Side-chain changes in a minibinder against an M50 family metallopeptidase

The target is an M50 family metallopeptidase from Saccharopolyspora, possibly a single domain of it: MSHYDPSNTDLDPDLLRIAAHEAGHAIVGVLNGGEVHEIKIYPASEGYAGVTRIKFADELLNELLIGLCAGHEAETLWSMRHLGYSRSKAFRSTKDGCHTDMALVRKYRRRDDNALTETAARGRAHSLLIQHWPRVERLTDRLACARRLTTAGV

The starting binder is: AIYPFLVPFRLNGKEKYAALAFEDEAYYEELDRKLSKSGTAEELIEVIEEFKKENPDVITISFFDR

Folding the sequences together gives this model.
């Protein structure tokens, strides 16, 4: 049993997983000096869409890269802890949801020869998520319920 | 300043919508005002697609359903 396991989660697992994606962006972003303005979940005809609005100063490029990786890394960790998946299964089952995040990572890495590699940025995101997981889980649950949180709620 | 604006949407494990990144605060604020009125992912996409037509230098990544 994980150290966070709310017995009252009757919410759709897909909603919670998408909320974990956005919570990962937001928590890792804040820890790395980003300014989170809003996280929001939109209903869609066949699921959900999530948005994290976050600002990084120009000199925080590596911190941005880490934050971009944190969505998929948070979904992976959420799936491991709440669905019982192995890391390999959790990573593959959520891989399609990070294509746009990872395209931005590739784009912004090109701006600086000293930018983190994708592997390094993912490792840093994973470490931060493990270290702060209770906060990520609480934000996940709050976002899934409220559907929209601003800076004060993060 | 870099304003990543991430809009993932899942349909059977496939992402259908764009992620946006802004380097100009005026573009970010303009789009933010339009998006604040969106209530569904479909409305969000309409706003994003119109914005892309008006601002072709904004970085967007879109996927189509296969």
């Amino acid at each position: 049993m994980s150290h966070y396991d709310p017995s009252n989660t009757d919410l759709d697992p897909d909603l919670l997983r998408i909320a974990a994606h956005e919570a990962g962006h937001a928590i890792v972003g804040v820890l790395n000096g980003g300014e989170v303005h809003e996280i929001k979940i939109y209903p869609a005809s066949e699921g959900y869409a999530g948005v994290t609005r976050i600002k990084f100063a120009d000199e925080l490029l590596n911190e941005l890269l880490i934050g971009l990786c944190a969505g998929h890394e948070a979904e992976t960790l959420w799936s491991m802890r709440h669905l019982g998946y192995s890391r390999s299964k959790a990573f593959r089952s959520t891989k399609d949801g990070c294509h746009t995040d990872m395209a931005l990572v590739r784009k912004y890495r090109r701006r600086d020869d000293n930018a983190l590699t994708e592997t390094a940025a993912r490792g840093r995101a994973h470490s931060l998520l493990i270290q702060h997981w209770p906060r990520v889980e609480r934000l996940t649950d709050r976002l899934a319920c409220a559907r929209r949180l601003t800076t004060a709620g993060v | 300043a870099i304003y990543p604006f991430l809009v993932p949407f899942r349909l059977n494990g496939k992402e259908k919508y764009a992620a946006l990144a802004f380097e100009d605060e005026a573009y970010y604020e303009e789009l933010d005002r339009k998006l604040s009125k969106s209530g569904t992912a479909e409305e969000l996409i309409e706003v994003i697609e119109e914005f892309k037509k008006e601002n072709p230098d904004v970085i967007t990544i879109s996927f189509f359903d296969r």

Every structure and every effect on binding described here comes from computation, not from experiment.

Trial 1 makes L6F+P8Y+L11S in the binder's first strand. L6 rests against the target's H25 and L68, P8 has a backbone hydrogen bond to the target's G50, and L11 grazes the target's E46. The set is predicted to be helpful and becomes the running best. F6 adds contact with the target's I54 and T52, including a backbone bond to T52. Y8 reaches the target's I18 and G97 and hydrogen-bonds to E75, while S11 makes little contact. Fuller packing and better strand pairing probably contribute, though no single change can take the credit.

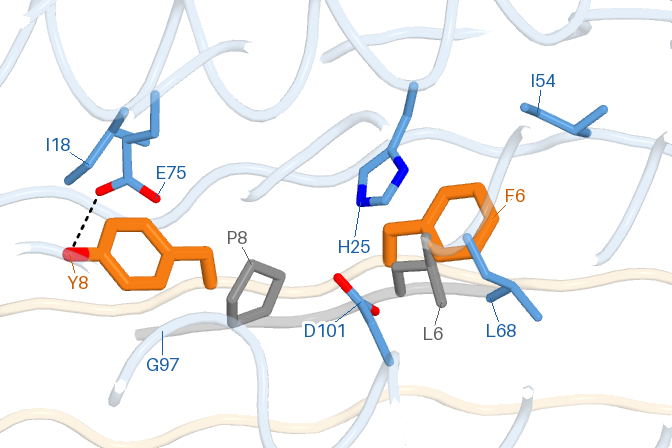
L6F+P8Y near the target's I18, H25, I54, L68 and E75, with old side chains gray, new ones orange and target residues blue. Throughout, dashed lines are the polar contacts of just the one model drawn; the text goes by what most predictions agree on, which may be fewer bonds.

Trial 2 tests A41Q+R66H. A41, in the binder's second helix, touches the target's A44 and bonds to P43 through the backbone. The terminal R66 forms a salt bridge with the target's D96. This variant is expected to be a weaker binder and is dropped. Its placement is uncertain, but glutamine may crowd the site, and mostly neutral histidine is a poor substitute in a salt bridge.

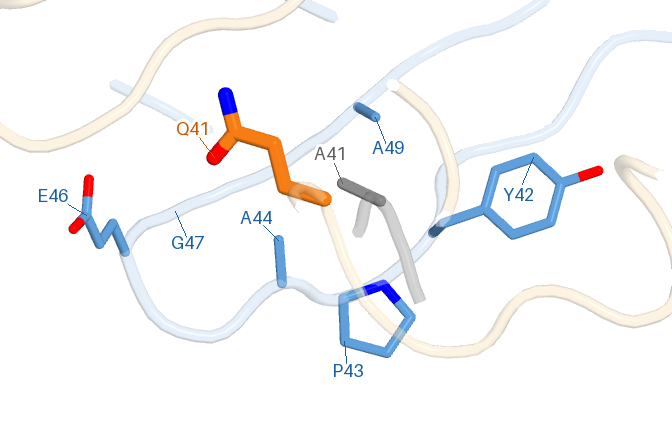
A41Q beside the target's Y42, P43 and A44.

Trial 3 combines L35I+F64Y. In the binder's first helix, L35 hydrogen-bonds through its backbone to the target's Y42, while F64, in the tail, lies against the target's H99. The pair is predicted to be harmless but no improvement, so the running best stands. I35 only brushes the target's Y42, and Y64 shifts to its D96, apparently trading one modest contact for another.

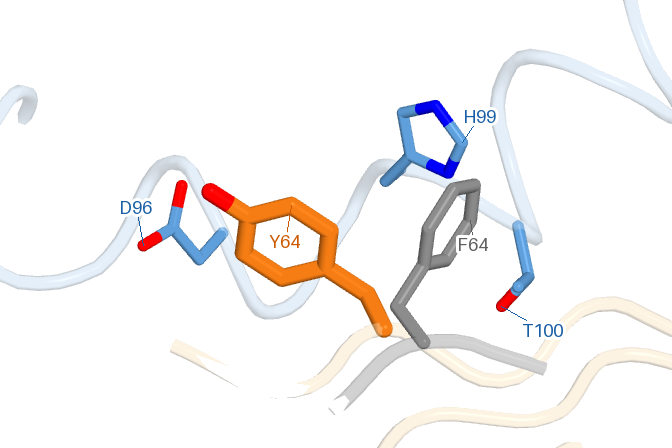
F64Y with the target's D96, H99 and T100.

Trial 4 introduces A19G+E23D+L35H. A19, in the binder's second strand, touches the target's T100 and L104. The loop residue E23 hydrogen-bonds to the target's Y108 and pairs with R111, and L35 has its backbone bond to the target's Y42. The prediction is that these changes are very harmful, and they are discarded. No reliable bound structure emerges. Glycine could loosen the strand, and the shorter aspartate might not reach its partners.

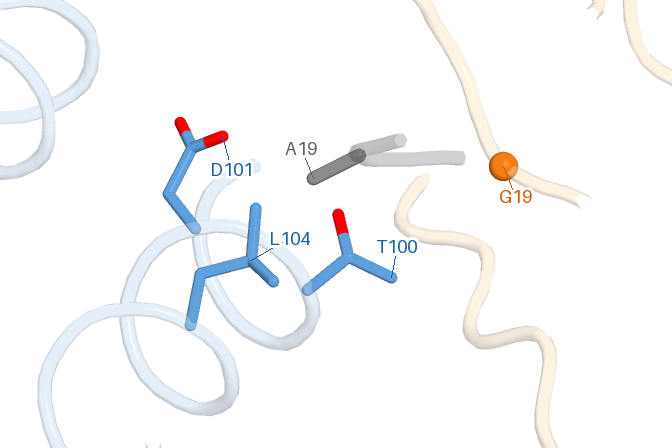
A19G, laid onto the earlier design's pose, with the target's T100, D101 and L104.

Trial 5 tries A1R+F5T+N12G. The binder's A1 contacts the target's K55 and D58, F5 in the first strand covers the target's V51 and R53, and N12 in a loop meets the target's E46. A weaker binder is expected, so none is kept. The docking is uncertain, but arginine would put positive charge near the target's K55, and the other two changes remove packing surface.

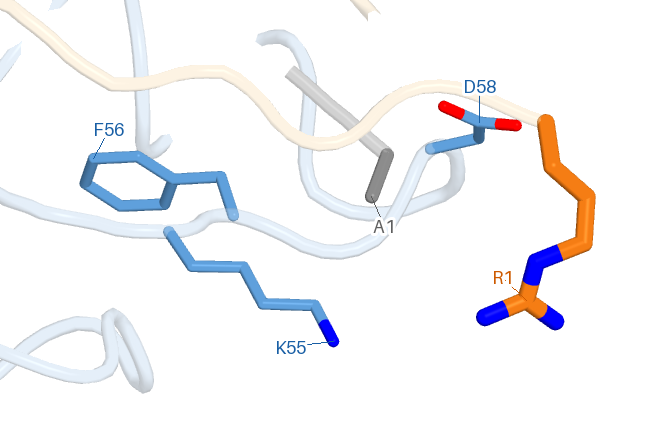
A1R, laid onto the earlier design's pose, near the target's K55, F56 and D58.

Trial 6 makes Y8S alone, removing the ring that touches the target's I18 and G97 and hydrogen-bonds to E75. The change is predicted to be harmless, and without a gain Y8 stays. S8 keeps the backbone bond to the target's G50 and finds E22, while the binder's R10 forms a salt bridge with the target's E75. These substitutes may explain why the ring is dispensable here.

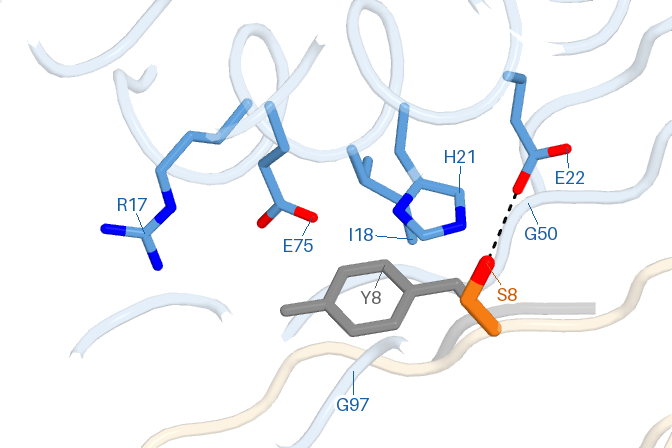
Y8S among the target's I18, H21, E22, G50 and E75.

Trial 7 isolates L35I, at the helix position whose backbone bonds to the target's Y42. Predicted binding is about the same, and the running best is unchanged. I35 again makes only glancing contact, which suggests that this hydrogen bond matters little.

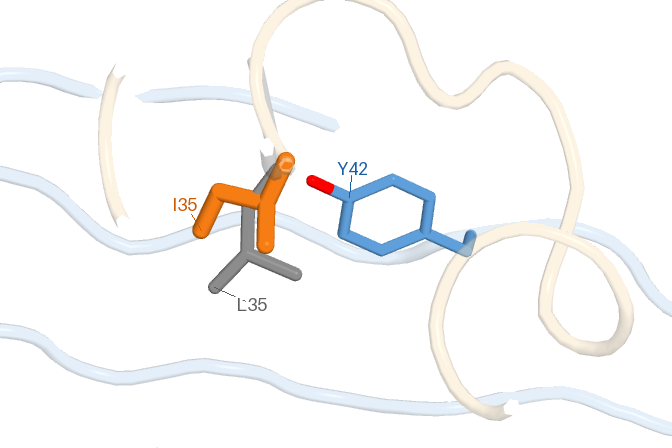
L35I beside the target's Y42.

Trial 8 tests L20K in the binder's second strand, where leucine hardly reaches the target's L104. The variant is expected to be a much weaker binder and is rejected. It cannot be placed with confidence, and the old contact does not explain the loss. Strand side chains alternate sides, so L20 may face the binder's own core, where a charge would disturb the fold.

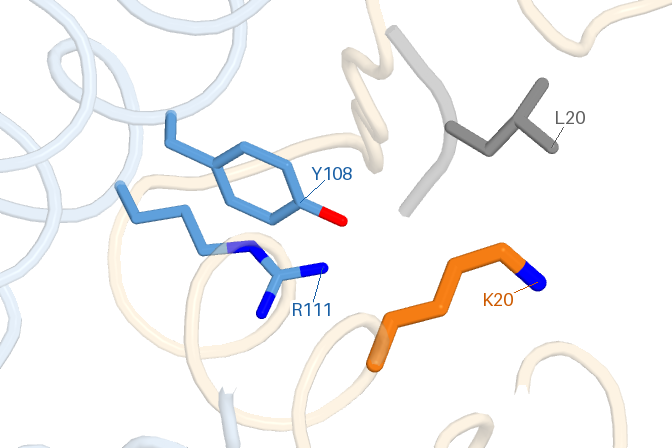
L20K, laid onto the earlier design's pose, with the target's Y108 and R111.

Trial 9 makes R10Y in the first strand. The binder's R10 pairs with the backbone of the target's Y48 but lies near the like charge of the target's R17. This is predicted to be neither helpful nor harmful, and it is not adopted. Y10 keeps the backbone bond and leans on the target's D14 and I18. Removing the repulsion seems insufficient by itself.

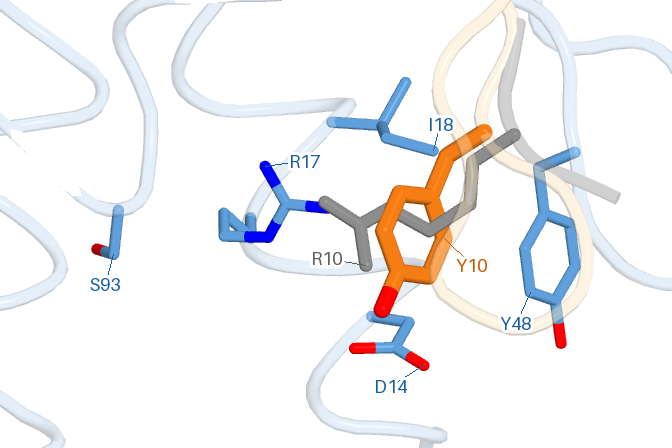
R10Y near the target's D14, R17, I18 and Y48.

Trial 10 combines Y3D+Y8A+L44Q. The binder's Y3 lies along the target's K55, Y8 contacts the target's I18, G97 and E75, and L44 in the second helix touches the target's Y42. Together the changes are predicted to be very harmful and are dropped. The bound arrangement is unreliable. Since serine is tolerated at position 8, losing that ring is unlikely to be the whole cause. Aspartate suits strands poorly, and glutamine weakens hydrophobic packing.

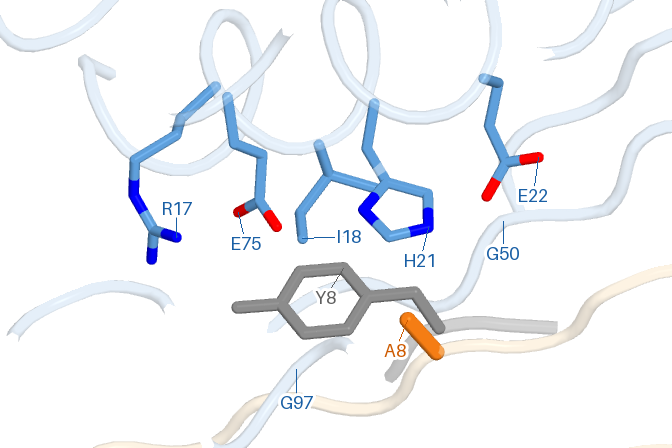
Y8A with the target's I18, H21, G50, E75 and G97.

Trial 11 introduces P4V+S62K. P4, in the binder's first strand, has a backbone bond to the target's I54 and touches I54, F56 and L64. S62, in the tail, touches the target's T100. A much stronger binder is expected, and it becomes the running best. V4 keeps just the backbone bond and K62 scarcely meets the target, so their contacts do not explain the gain. Valine favors strands and has the backbone NH that proline lacks, which may help, but the two changes are not tested separately.

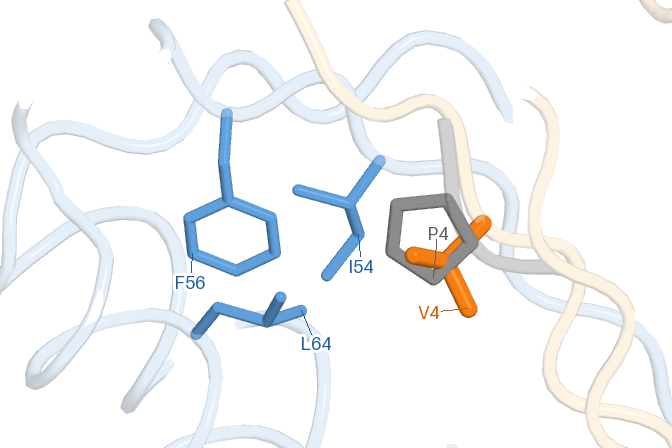
P4V beside the target's I54, F56 and L64.

Trial 12 tries I2L+V4L+D32M. The binder's I2 pairs with the backbone of the target's F56 and touches L64 and Y108, while V4 pairs with the target's I54. D32, in the first helix, forms a salt bridge with the target's R53, close to the like-charged E38. The combination is predicted to be very harmful and is set aside. L2 keeps the old contacts, L4 adds the target's F56 and L64, and M32 touches R53 without a salt bridge. The binder's V7 and Y8 lose packing, so the leucines may shift the strand despite the added contact.

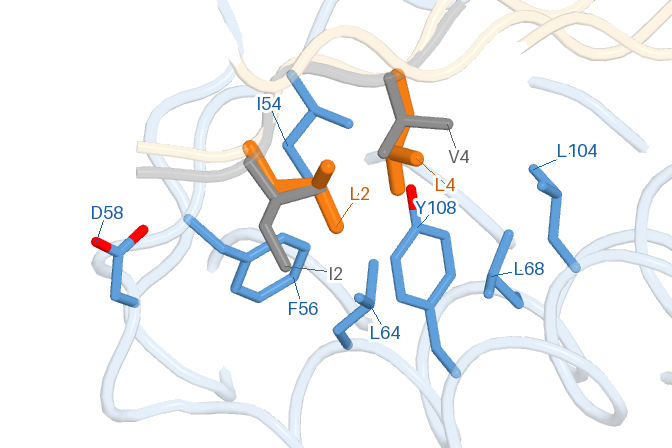
I2L+V4L against the target's I54, F56, L64 and Y108.

Trial 13 makes L44F, where the binder's second helix rests on the target's Y42 and V51. The result is expected to be a weaker binder, so leucine stays. F44 also reaches the target's A49, but the binder's V7 loses the target's V51, and Y8 loses its contact with the target's H21 and its bond to E75. The larger ring probably displaces the neighboring strand.

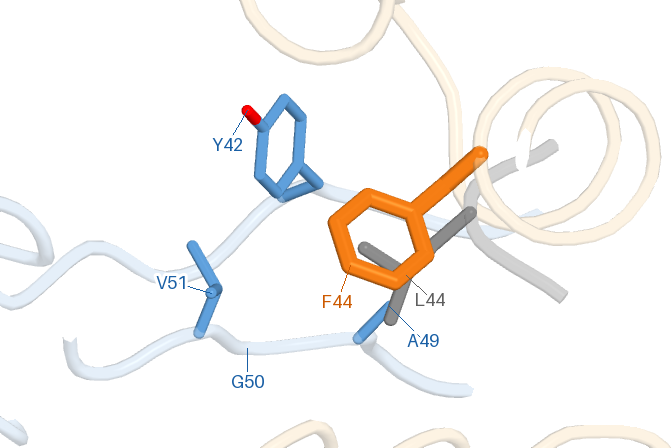
L44F with the target's Y42, A49 and V51.

Trial 14 tests A19T in the second strand. In the running best, this alanine only grazes the target's T100, D101 and L104. The change is predicted to be helpful and is carried forward. T19 sits against all three and hydrogen-bonds to the target's T100 and D101. Threonine likely suits this partly polar patch because it offers a hydroxyl, a methyl group and a preference for strands.

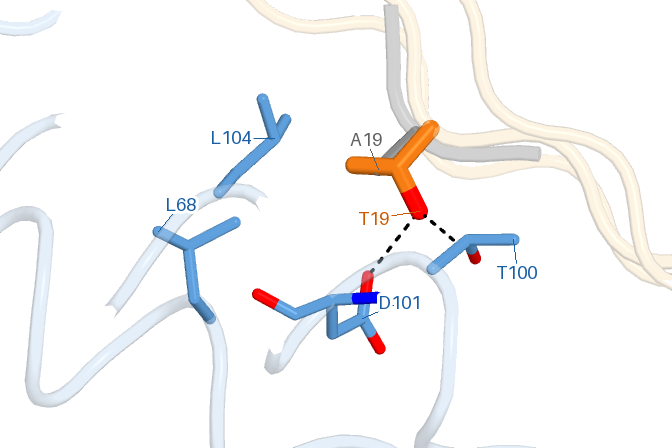
A19T facing the target's T100, D101 and L104.

Trial 15 combines I2A+Y28H+E42Y. The binder's I2 touches the target's L64 and Y108, Y28 in the first helix hydrogen-bonds to the target's H37 and R53, and E42 in the second helix bonds to the target's S45. This variant is expected to be a far weaker binder and is discarded. A2 retains only its backbone pairing, while H28 and Y42 of the binder make faint contact. Weakening three attachment points at once probably explains the loss.

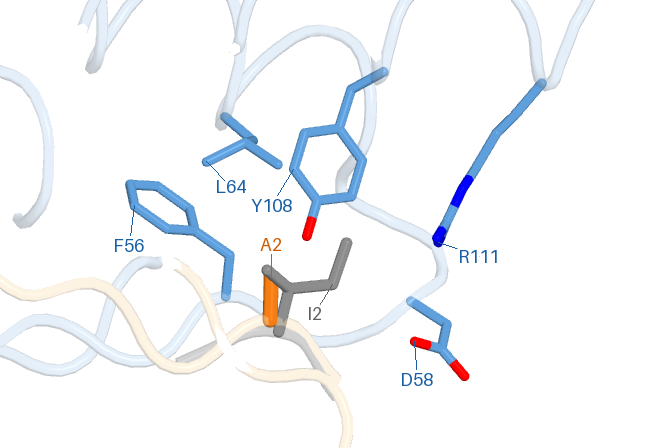
I2A near the target's F56, L64 and Y108.

Trial 16 introduces Y8E+Y28F+A41Y. The binder's Y8 now touches the target's I18, H21 and E75, Y28 bonds to the target's H37 and R53, and A41 sits against the target's A44 and A49. The set is predicted to be very harmful and is not kept. E8 bonds to the target's H21 but brings negative charge close to E22 and E75. F28 lacks the hydroxyl and loses both hydrogen bonds, whereas Y41 preserves alanine's contacts. Repulsion and the lost bonds are the likelier causes.

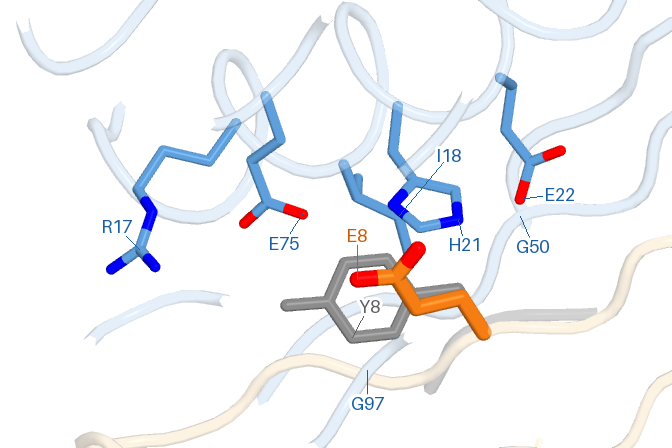
Y8E among the target's I18, H21, E22 and E75.

Trial 17 tries A1S+A41L. The binder's A1 touches the target's K55 and bonds to D58, while A41 pairs with the backbone of the target's P43 and touches A44 and A49. A much weaker binder is expected, and the running best stands. Both new residues lose their hydrogen bonds and most of their contact. Leucine may fit poorly against this target loop, but size alone is no explanation, since tyrosine keeps those contacts in trial 16.

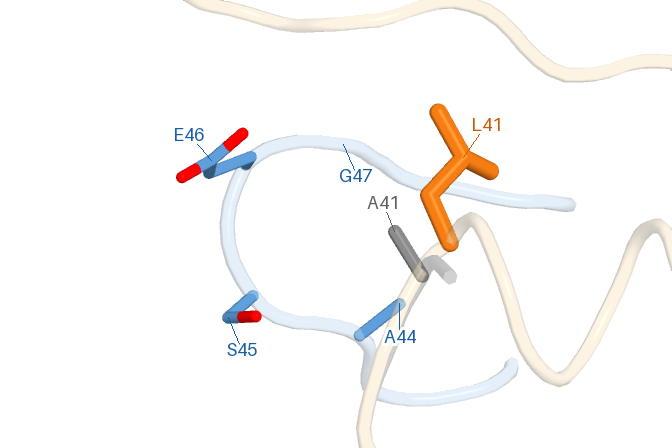
A41L near the target's A44, S45 and E46, with the old binder laid onto the new pose.

Trial 18 makes R10I+Y17N+D32A. The binder's R10 now forms a salt bridge with the target's D14 while still near R17. Y17, in the second strand, touches the target's D96 and G97, and D32 lies between the target's R53 and E38. The changes are predicted to be helpful, giving a new running best. I10 rests on the target's D14 and I18, and A32 still touches R53. N17 hydrogen-bonds to the target's backbone at G97, H99 and T100. That network and the removal of two like-charge pairings may outweigh the lost salt bridges, though the shares are unknown.

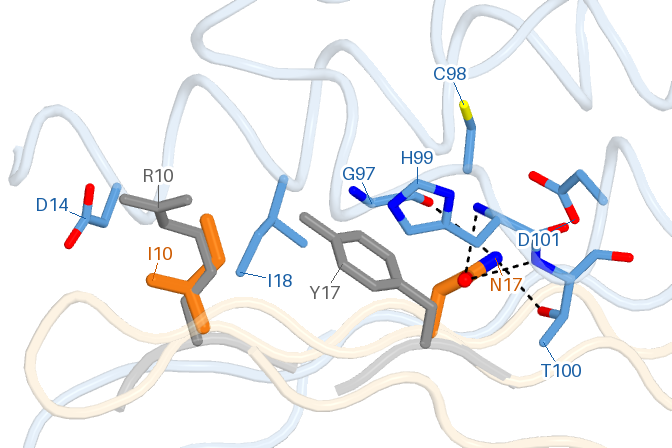
R10I+Y17N with the target's D14, I18, G97, H99 and T100.

Trial 19 tests L35G+L44V+R66K. The binder's L35 bonds to the target's Y42, L44 touches the target's Y42 and V51, and R66 pairs with the target's D96. The prediction is that this is harmful, and it is dropped. G35 keeps its backbone bond, but V44 no longer reaches the target's V51, K66 has no stable partner, and the binder's T19 loses several interactions. Shorter side chains, and glycine in a helix, probably loosen the fit.

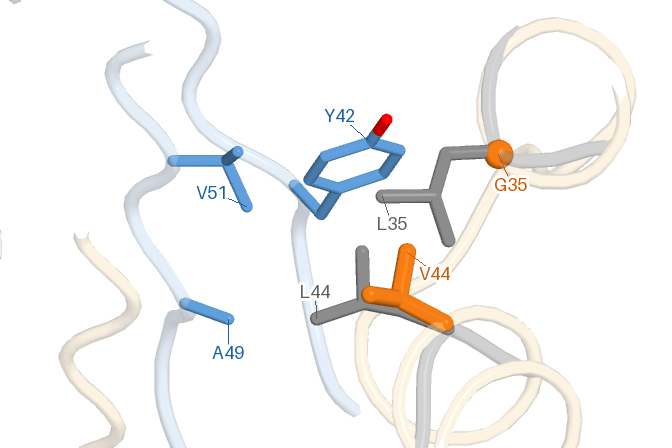
L44V+L35G beside the target's Y42, A49 and V51.

The overall best is the design from trial 18, carrying P4V+L6F+P8Y+R10I+L11S+Y17N+A19T+D32A+S62K. It has a confidently modelled interface and is expected to be a much stronger binder than the start.

Its sequence is: AIYVFFVYFISNGKEKNATLAFEDEAYYEELARKLSKSGTAEELIEVIEEFKKENPDVITIKFFDR

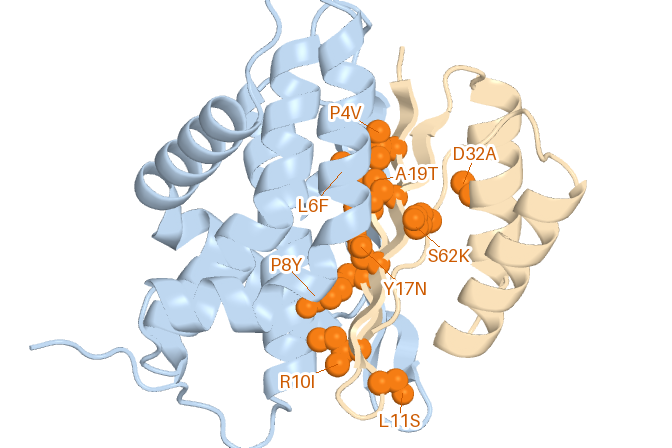
The whole final complex, with the target pale blue, the binder pale orange and side chains that differ from the start as orange spheres.

For this target, the predictions favor a binder strand that pairs with the target's backbone from Y48 to F56. Along it they favor branched hydrophobic residues at binder positions 2, 4 and 10, and phenylalanine at 6 against the target's H25, I54 and L68. Position 8 accepts tyrosine or serine, each able to hydrogen-bond to a target glutamate. On the second strand, small polar residues, N17 and T19, suit the target's G97 to D101. The binder's helices contribute Y28, bonding to the target's H37 and R53, and A41, E42 and L44 around the target's Y42 to S45.

The predictions argue most directly against lysine at binder position 20 and phenylalanine at 44. With less certainty, because these changes come in groups, they disfavor an acid at 8, leucines at 2 and 4, glycine at 19, losing the hydroxyl at 28, and replacing A41 or R66.